# Mutations in a minibinder against riboflavin synthase

The target is bacterial riboflavin synthase.

Target sequence: MFTGIIEEKGSVADRNGARLRITATTVLEDAAIGASIAVNGCCLTVVEQGPNWWVADVSEETYSRTNLGNLKPGDPVNLERPMVANGRFGGHIVLGHVDAVGEVVAPVPQLVVRIPKELMRYVVEKGSCTVDGISLTVFNLTEDTFEVAVIPHTSEVTTLGHRAPGDAVNIEIDVLAKHVERLMSAR

Starting binder sequence: MSRAYMEAQIRRGEEFLARMRAVIALYRARRDRLTEEGRRSYAELQELYEEFKRIVEAAKERLQ

The two are predicted to dock like this:
């Protein structure tokens, strides 16, 4: 369980098949083999670590369903530890389970993201949505897009400052919105 | 981190717990009419609520 408040912008050191090596410092201060770390909002398990690097085993399913499949050495990644390890509260509840890959339509500071239309039923004006593991408040919804006003600090300390139109971003829908939608649909 | 900042974060966590309790109450009111999938979703939300509640309580203890 995560907050969607990014602790550190890390980088990809190497990607070799299932093995994804990431350079980091802050999130490794109390990490151990078997610990979880969210990478662009995707919960991964530490299988190896050193002083300033760690490795996850990433399945082909995870690569195909997230923007992790696009990662190359040198690419920036958003990193967050689970709440219990370093609780800053803020944002909303983020599970680290990516629901879909979205597309950047317009870059920061007025970030516009397109998502699969079927997910828009979970998105409401001023509601929460997770983009690359970042908890954001959305507005100006269309049939398949939402807008976020991104402050300079967030652009500087996360991957959002690196995103350009056409870039893939990981999307996680607010878990409470899923439950509310289920209840309102009489299921 | 200032004490005021941490208190504000805990307050946000408590507000989120309150929203979760409201949704749990809707499930509870419909308990006898839930499908098997609905009962599973209800149980999953209850588990998530208890996990998040423990985290918020731990943060309150650290502030003490």
């Amino acid at each position: 369980m995560f907050t969607g408040i990014i602790e550190e912008k890390g980088s990809v050191a190497d990607r070799n098949g299932a093995r994804l090596r990431i350079t980091a410092t802050t999130v490794l201060e109390d990490a151990a083999i078997g610990a979880s770390i969210a990478v662009n909002g995707c919960c991964l398990t530490v299988v190896e670590q050193g002083p300033n690097w760690w490795v996850a085993d990433v399945s082909e399913e995870t690569y195909s369903r997230t923007n992790l499949g696009n990662l190359k050495p040198g690419d920036p990644v958003n990193l967050e530890r689970p709440m219990v390890a370093n609780g800053r509260f803020g944002g909303h509840i983020v599970l680290g389970h990516v629901d879909a890959v979205g597309e950047v339509v317009a870059p920061v500071p007025q970030l516009v993201v397109r998502i699969p239309k079927e997910l828009m039923r979970y998105v409401v004006e001023k509601g929460s949505c997770t983009v690359d593991g970042i908890s954001l408040t959305v507005f100006n919804l269309t049939e398949d897009t939402f807008e976020v006003a991104v402050i300079p600090h967030t652009s500087e300390v996360t991957t959002l400052g690196h995103r350009a139109p056409g870039d893939a971003v990981n999307i996680e829908i607010d878990v409470l919105a899923k439950h509310v939608e289920r209840l309102m649909s009489a299921r | 981190m200032s004490r005021a900042y941490m208190e504000a974060q805990i307050r946000r966590g408590e507000e989120f717990l309150a929203r979760m309790r409201a949704v749990i109450a809707l499930y509870r009111a419909r308990r006898d009419r839930l499908t098997e999938e609905g009962r599973r979703s209800y149980a999953e939300l209850q588990e998530l609520y208890e996990e998040f509640k423990r985290i918020v309580e731990a943060a309150k203890e650290r502030l003490q």

All structures and binding effects described here are computed predictions rather than measurements.

## Trial 1: Y5W, F16Y, R19K and F52L

With Y5W, F16Y, R19K and F52L, the binder is predicted to bind about as tightly as the starting design, which remains the running best. On the binder's first helix, W5 leans more fully against target R88, Y16 adds contact with target F89 and a hydrogen bond to D174, and K19 only grazes target L176, as the arginine did. On the second helix, the smaller L52 loses target M83, while binder I55 and A59 lose target F89. Gains and losses may cancel.

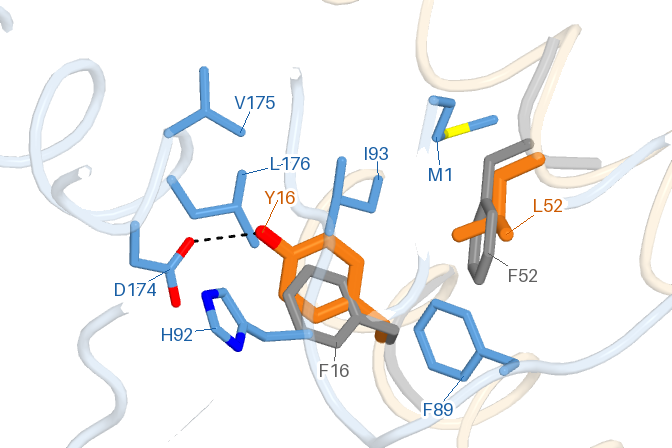
F16Y and F52L near target M1, F89, I93 and D174, with old side chains in gray, new ones in orange and target residues in blue. The close-ups each come from a single predicted structure, whose polar contacts are dashed; only those that persist from model to model count as bonds in the text.

## Trial 2: Q9M, Y27W, I55H and R62K

The Q9M, Y27W, I55H and R62K mutations severely compromise predicted affinity and are dropped. No reliable binding arrangement emerges, so only the old contacts offer clues. Binder Q9 and Y27 hydrogen-bond to the target's G90 backbone and H179, respectively, while R62 has no lasting partner. Binder I55 sits against target M83, V84 and F89, a greasy patch that may suit histidine poorly. No single mutation can be blamed.

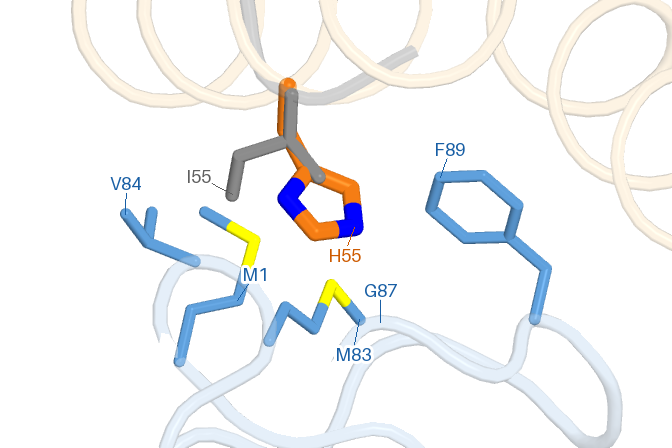
I55H near target M83, V84 and F89, with the variant overlaid on the earlier design's pose.

## Trial 3: L45S

With L45S in place, the binder is expected to bind less well, so leucine stays. Both side chains touch target H179 from the second helix, but with serine, binder F16 loses target I93 and L176, and binder L48 loses target L95. A new contact between binder V23 and target H179 does not compensate. A bulky nonpolar residue here probably supports the surrounding packing.

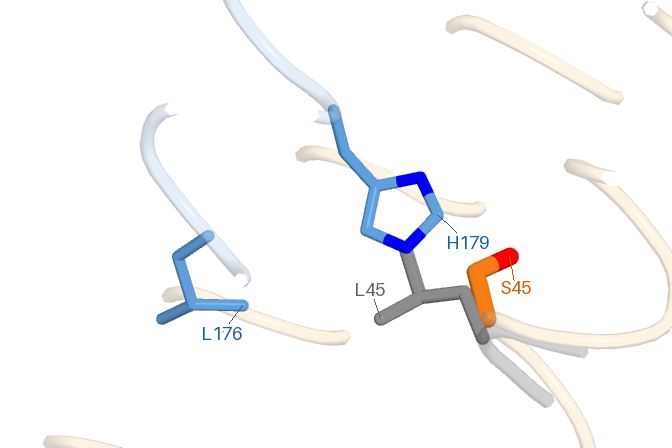
L45S beside target L176 and H179.

## Trial 4: L26E and V56E

L26E and V56E together give a far looser predicted binder than the running best, and neither is kept. The variant cannot be placed on the target with confidence. Originally, binder L26 rests against target L183 and binder V56 brushes target F89. Putting charges beside these nonpolar groups is a likely cost, though either mutation could dominate.

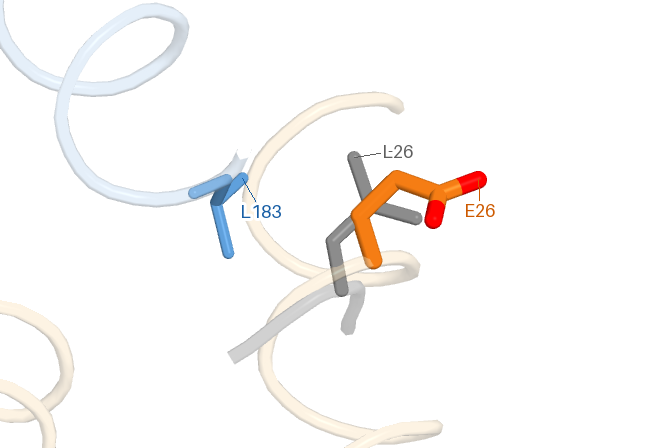
L26E beside target L183.

## Trial 5: Q9S

The Q9S mutation boosts predicted affinity and becomes part of the running best. On the first helix, glutamine lies against target F89 and hydrogen-bonds to the backbone of G90. Serine gives up that packing and bonds to the F89 backbone instead. Its short side chain may fit this target loop better, with less flexibility to lose on binding.

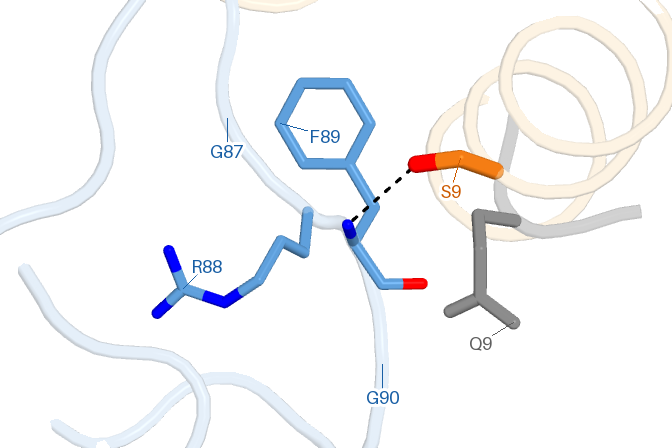
Q9S beside the target loop from G87 to G90.

## Trial 6: E37D

With E37D, the binder is expected to bind about as well as before, leaving the running best unchanged. On the second helix, glutamate forms a salt bridge with target R182, whereas the shorter aspartate hardly reaches it. That bridge appears to contribute little, as is common for charge pairs exposed to water.

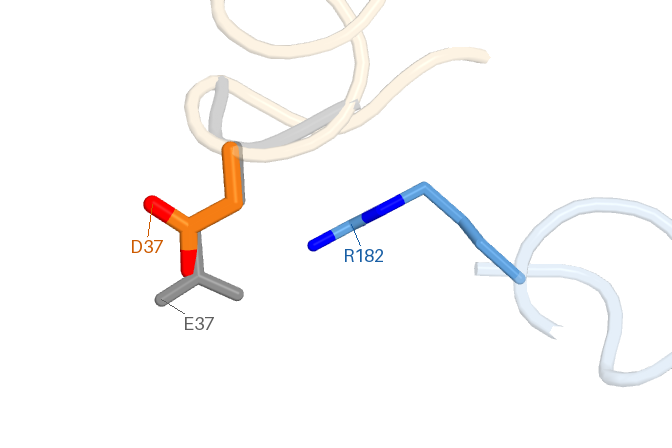
E37D beside target R182.

## Trial 7: F16Y and E37D

Pairing F16Y with E37D yields a tighter predicted binder, and both are carried forward. In the design carrying S9, binder F16 lies against only target H92. Y16 also engages target F89, I93 and L176, and its hydroxyl hydrogen-bonds to D174. Binder D37 now maintains the salt bridge to target R182, although binder I55 and V56 slip off target F89.

Because E37D alone makes little difference, the tyrosine is the likelier source of the gain, combining ring packing with a polar anchor. Its benefit may depend on context, since the combination in trial 1 includes it without a net gain.

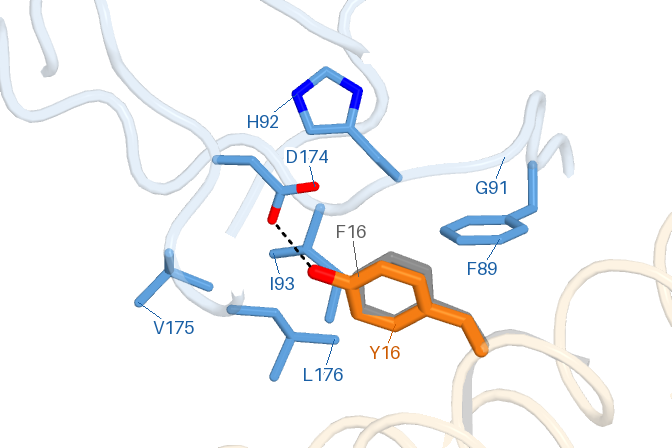
F16Y among target F89, H92, I93, D174 and L176.

## Trial 8: R12K and R30L

The R12K and R30L mutations leave predicted affinity about level and are not adopted. These first-helix arginines hydrogen-bond to the target backbone, R12 at F89 and R30 at L183. Both bonds disappear: K12 lies against target G90, and L30 only skims target L183. Meanwhile, binder L45 picks up target L176 and binder I55 regains target F89. Either the bonds matter little or this packing offsets their loss.

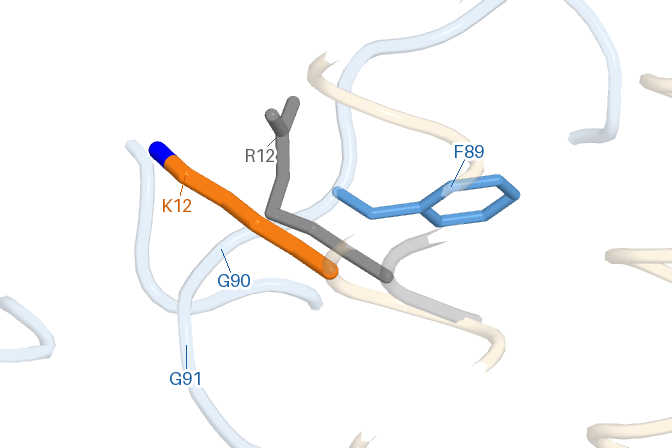
R12K beside target F89, G90 and G91.

## Trial 9: M20S and F52N

With M20S and F52N, the binder is expected to bind much more weakly, and the pair is discarded. Binder M20 covers target I93 and L176, whereas serine retains only a faint touch on L176. Binder N52 still meets target M1 and I93 but loses M83 and F89, and the salt bridge from binder D37 to target R182 also goes. Two small polar side chains probably leave this hydrophobic surface poorly covered, though their shares of the loss are unknown.

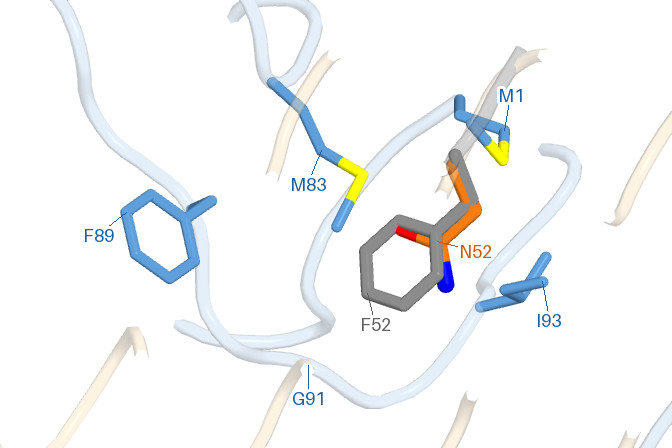
F52N facing target M1, M83, F89 and I93.

## Trial 10: M1S, V23Y, S41E and E51Y

Combining M1S, V23Y, S41E and E51Y produces a far looser modelled binder, so the running best stands. There is no trustworthy complex to inspect. Beforehand, the binder's M1 grazes the target's N86–R88 loop, its S41 grazes target H179 and R182, and its E51 rests against the target's M1. Binder V23 sits just against target L176, H179, V180 and L183, where tyrosine might be too large, but the contacts do not establish a cause.

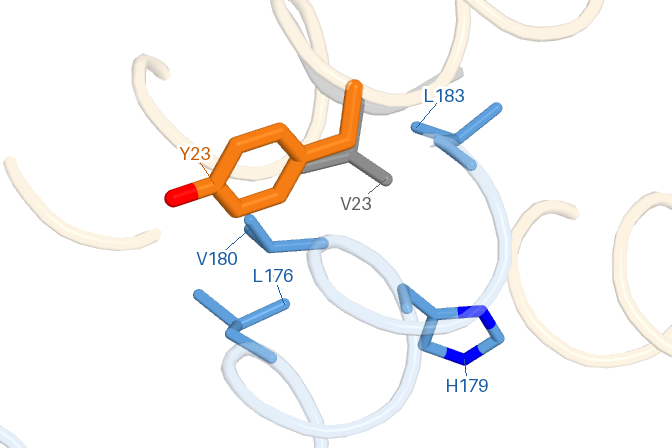
V23Y facing target L176, H179, V180 and L183.

## Trial 11: Y27L and F52L

The Y27L and F52L mutations sharply reduce predicted affinity and are set aside. The modelled placement is unreliable. Binder Y27 normally hydrogen-bonds to target H179 and lies along R182 and L183, and leucine offers neither its hydroxyl nor its reach. Binder F52 covers target M1, M83, F89 and I93. Since F52L is tolerated in trial 1, suspicion falls more on Y27L, although the backgrounds differ and the two losses may compound.

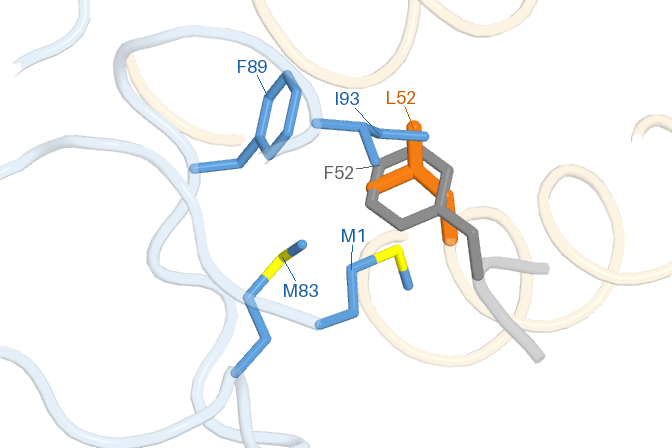
F52L facing target M1, M83, F89 and I93.

## Trial 12: R19E

With R19E, the binder is expected to bind much as before, and arginine is retained. In the running best, this first-helix residue forms a salt bridge with target D174 and leans on L176. Glutamate loses the bridge and scarcely meets L176. Tolerance of a charge reversal suggests that the position is peripheral.

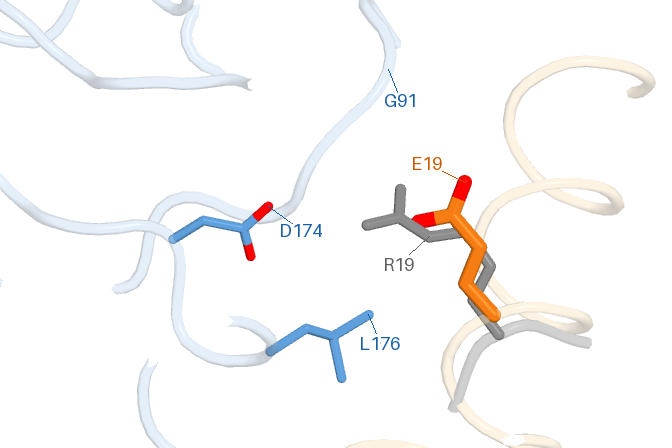
R19E near target G91, D174 and L176.

## Trial 13: E51Q and F52V

E51Q with F52V gives a looser predicted binder, and neither is carried forward. Binder Q51 makes lighter contact with the target's M1 than glutamate does. Binder V52 keeps target M1 and I93 but loses M83 and F89, and binder M20 loses target I93. Valine may be too short to span this patch, since it misses target F89 as asparagine does, while the leucine of trial 1 still reaches it. E51Q could also contribute.

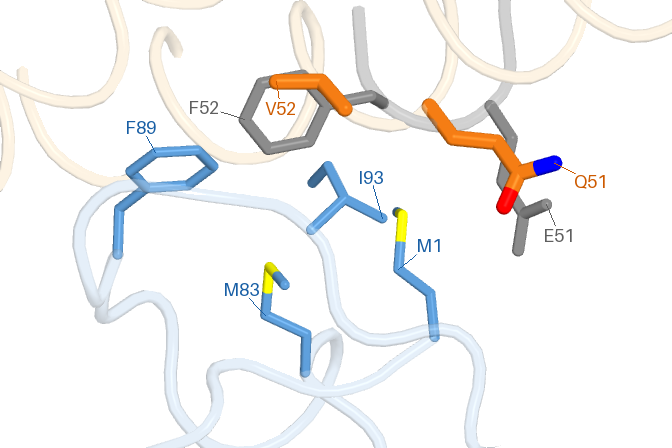
F52V and E51Q near target M1, M83, F89 and I93.

## Trial 14: L45F

The L45F mutation has little effect on predicted affinity, so the running best keeps leucine. Phenylalanine preserves contact with target H179 and adds L176, while binder L48 gains target V175. Taken with L45S, this suggests that the site needs nonpolar bulk but that leucine already supplies enough.

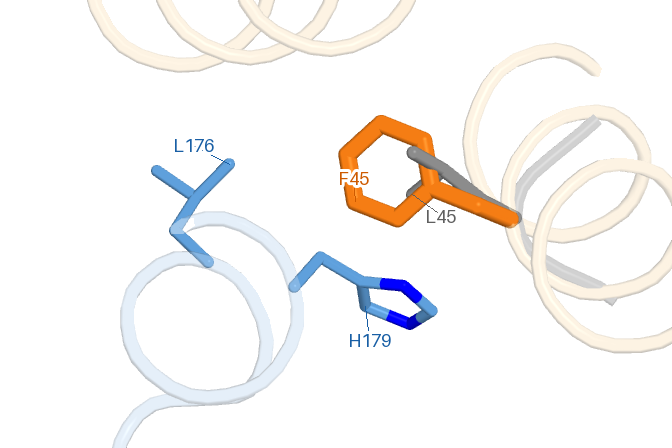
L45F beside target L176 and H179.

## Trial 15: M1L, F52Y, A58E and R62Q

With M1L, F52Y, A58E and R62Q, the binder is expected to bind better, and this variant becomes the running best. Binder Y52 keeps the phenylalanine's contacts with target M1, M83, F89 and I93. Farther along the second helix, E58 newly rests against target A85 and Q62 brushes A85 and N86, while the binder's L1 has no lasting contact. Binder I55, V56 and A59 gain target F89 as binder R12 and Y16 cease packing against it. Closer seating of the second helix may explain the gain, but no mutation is isolated.

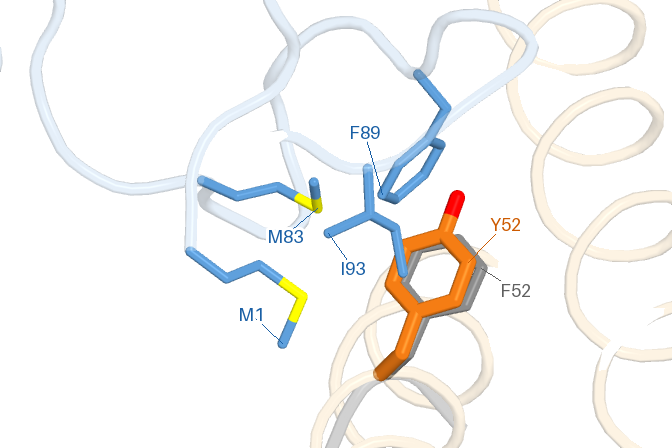
F52Y facing target M1, M83, F89 and I93.

## The resulting design

The best design overall carries M1L, Q9S, F16Y, E37D, F52Y, A58E and R62Q. It is predicted to bind far better than the starting design, with a confidently modelled interface.

Final binder sequence: LSRAYMEASIRRGEEYLARMRAVIALYRARRDRLTEDGRRSYAELQELYEEYKRIVEEAKEQLQ

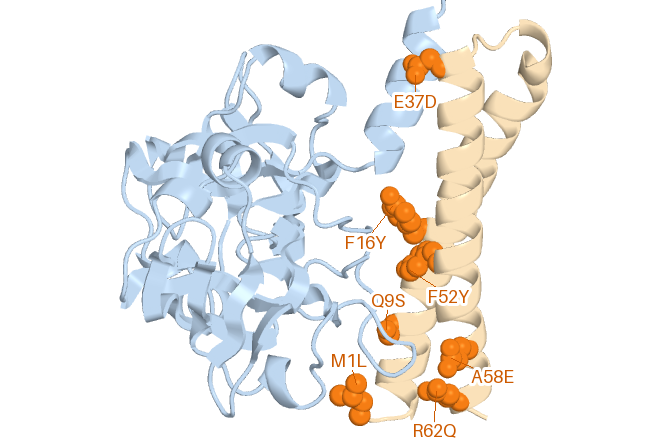
The whole final complex, with the target in pale blue, the binder in pale orange and side chains that differ from the start as orange spheres.

## What this target wants from a binder

The predictions favor broad nonpolar coverage of target M1, M83, F89, I93 and L176. An aromatic ring at binder position 52 spans much of this surface, flanked by M20, L48, I55 and V56, though the evidence for these side chains comes from contacts and combined mutations. Along the target helix bearing H179 and L183, the favored binder keeps L26, Y27, a compact residue at 23, and leucine or phenylalanine at 45.

The favored polar groups are precisely placed: binder S9 bonds to the target's F89 backbone, Y16 to target D174, and Y27 to target H179. Salt bridges from binder positions 19 and 37 appear dispensable, and the arginines at 12 and 30 can be replaced together with little predicted change.

The predictions argue against serine at binder position 45. Less certainly, because the mutations come in groups, they also disfavor small or polar replacements at 20 and 52, charges at 26 and 56, a large ring at 23, histidine at 55, and loss of the tyrosine at 27.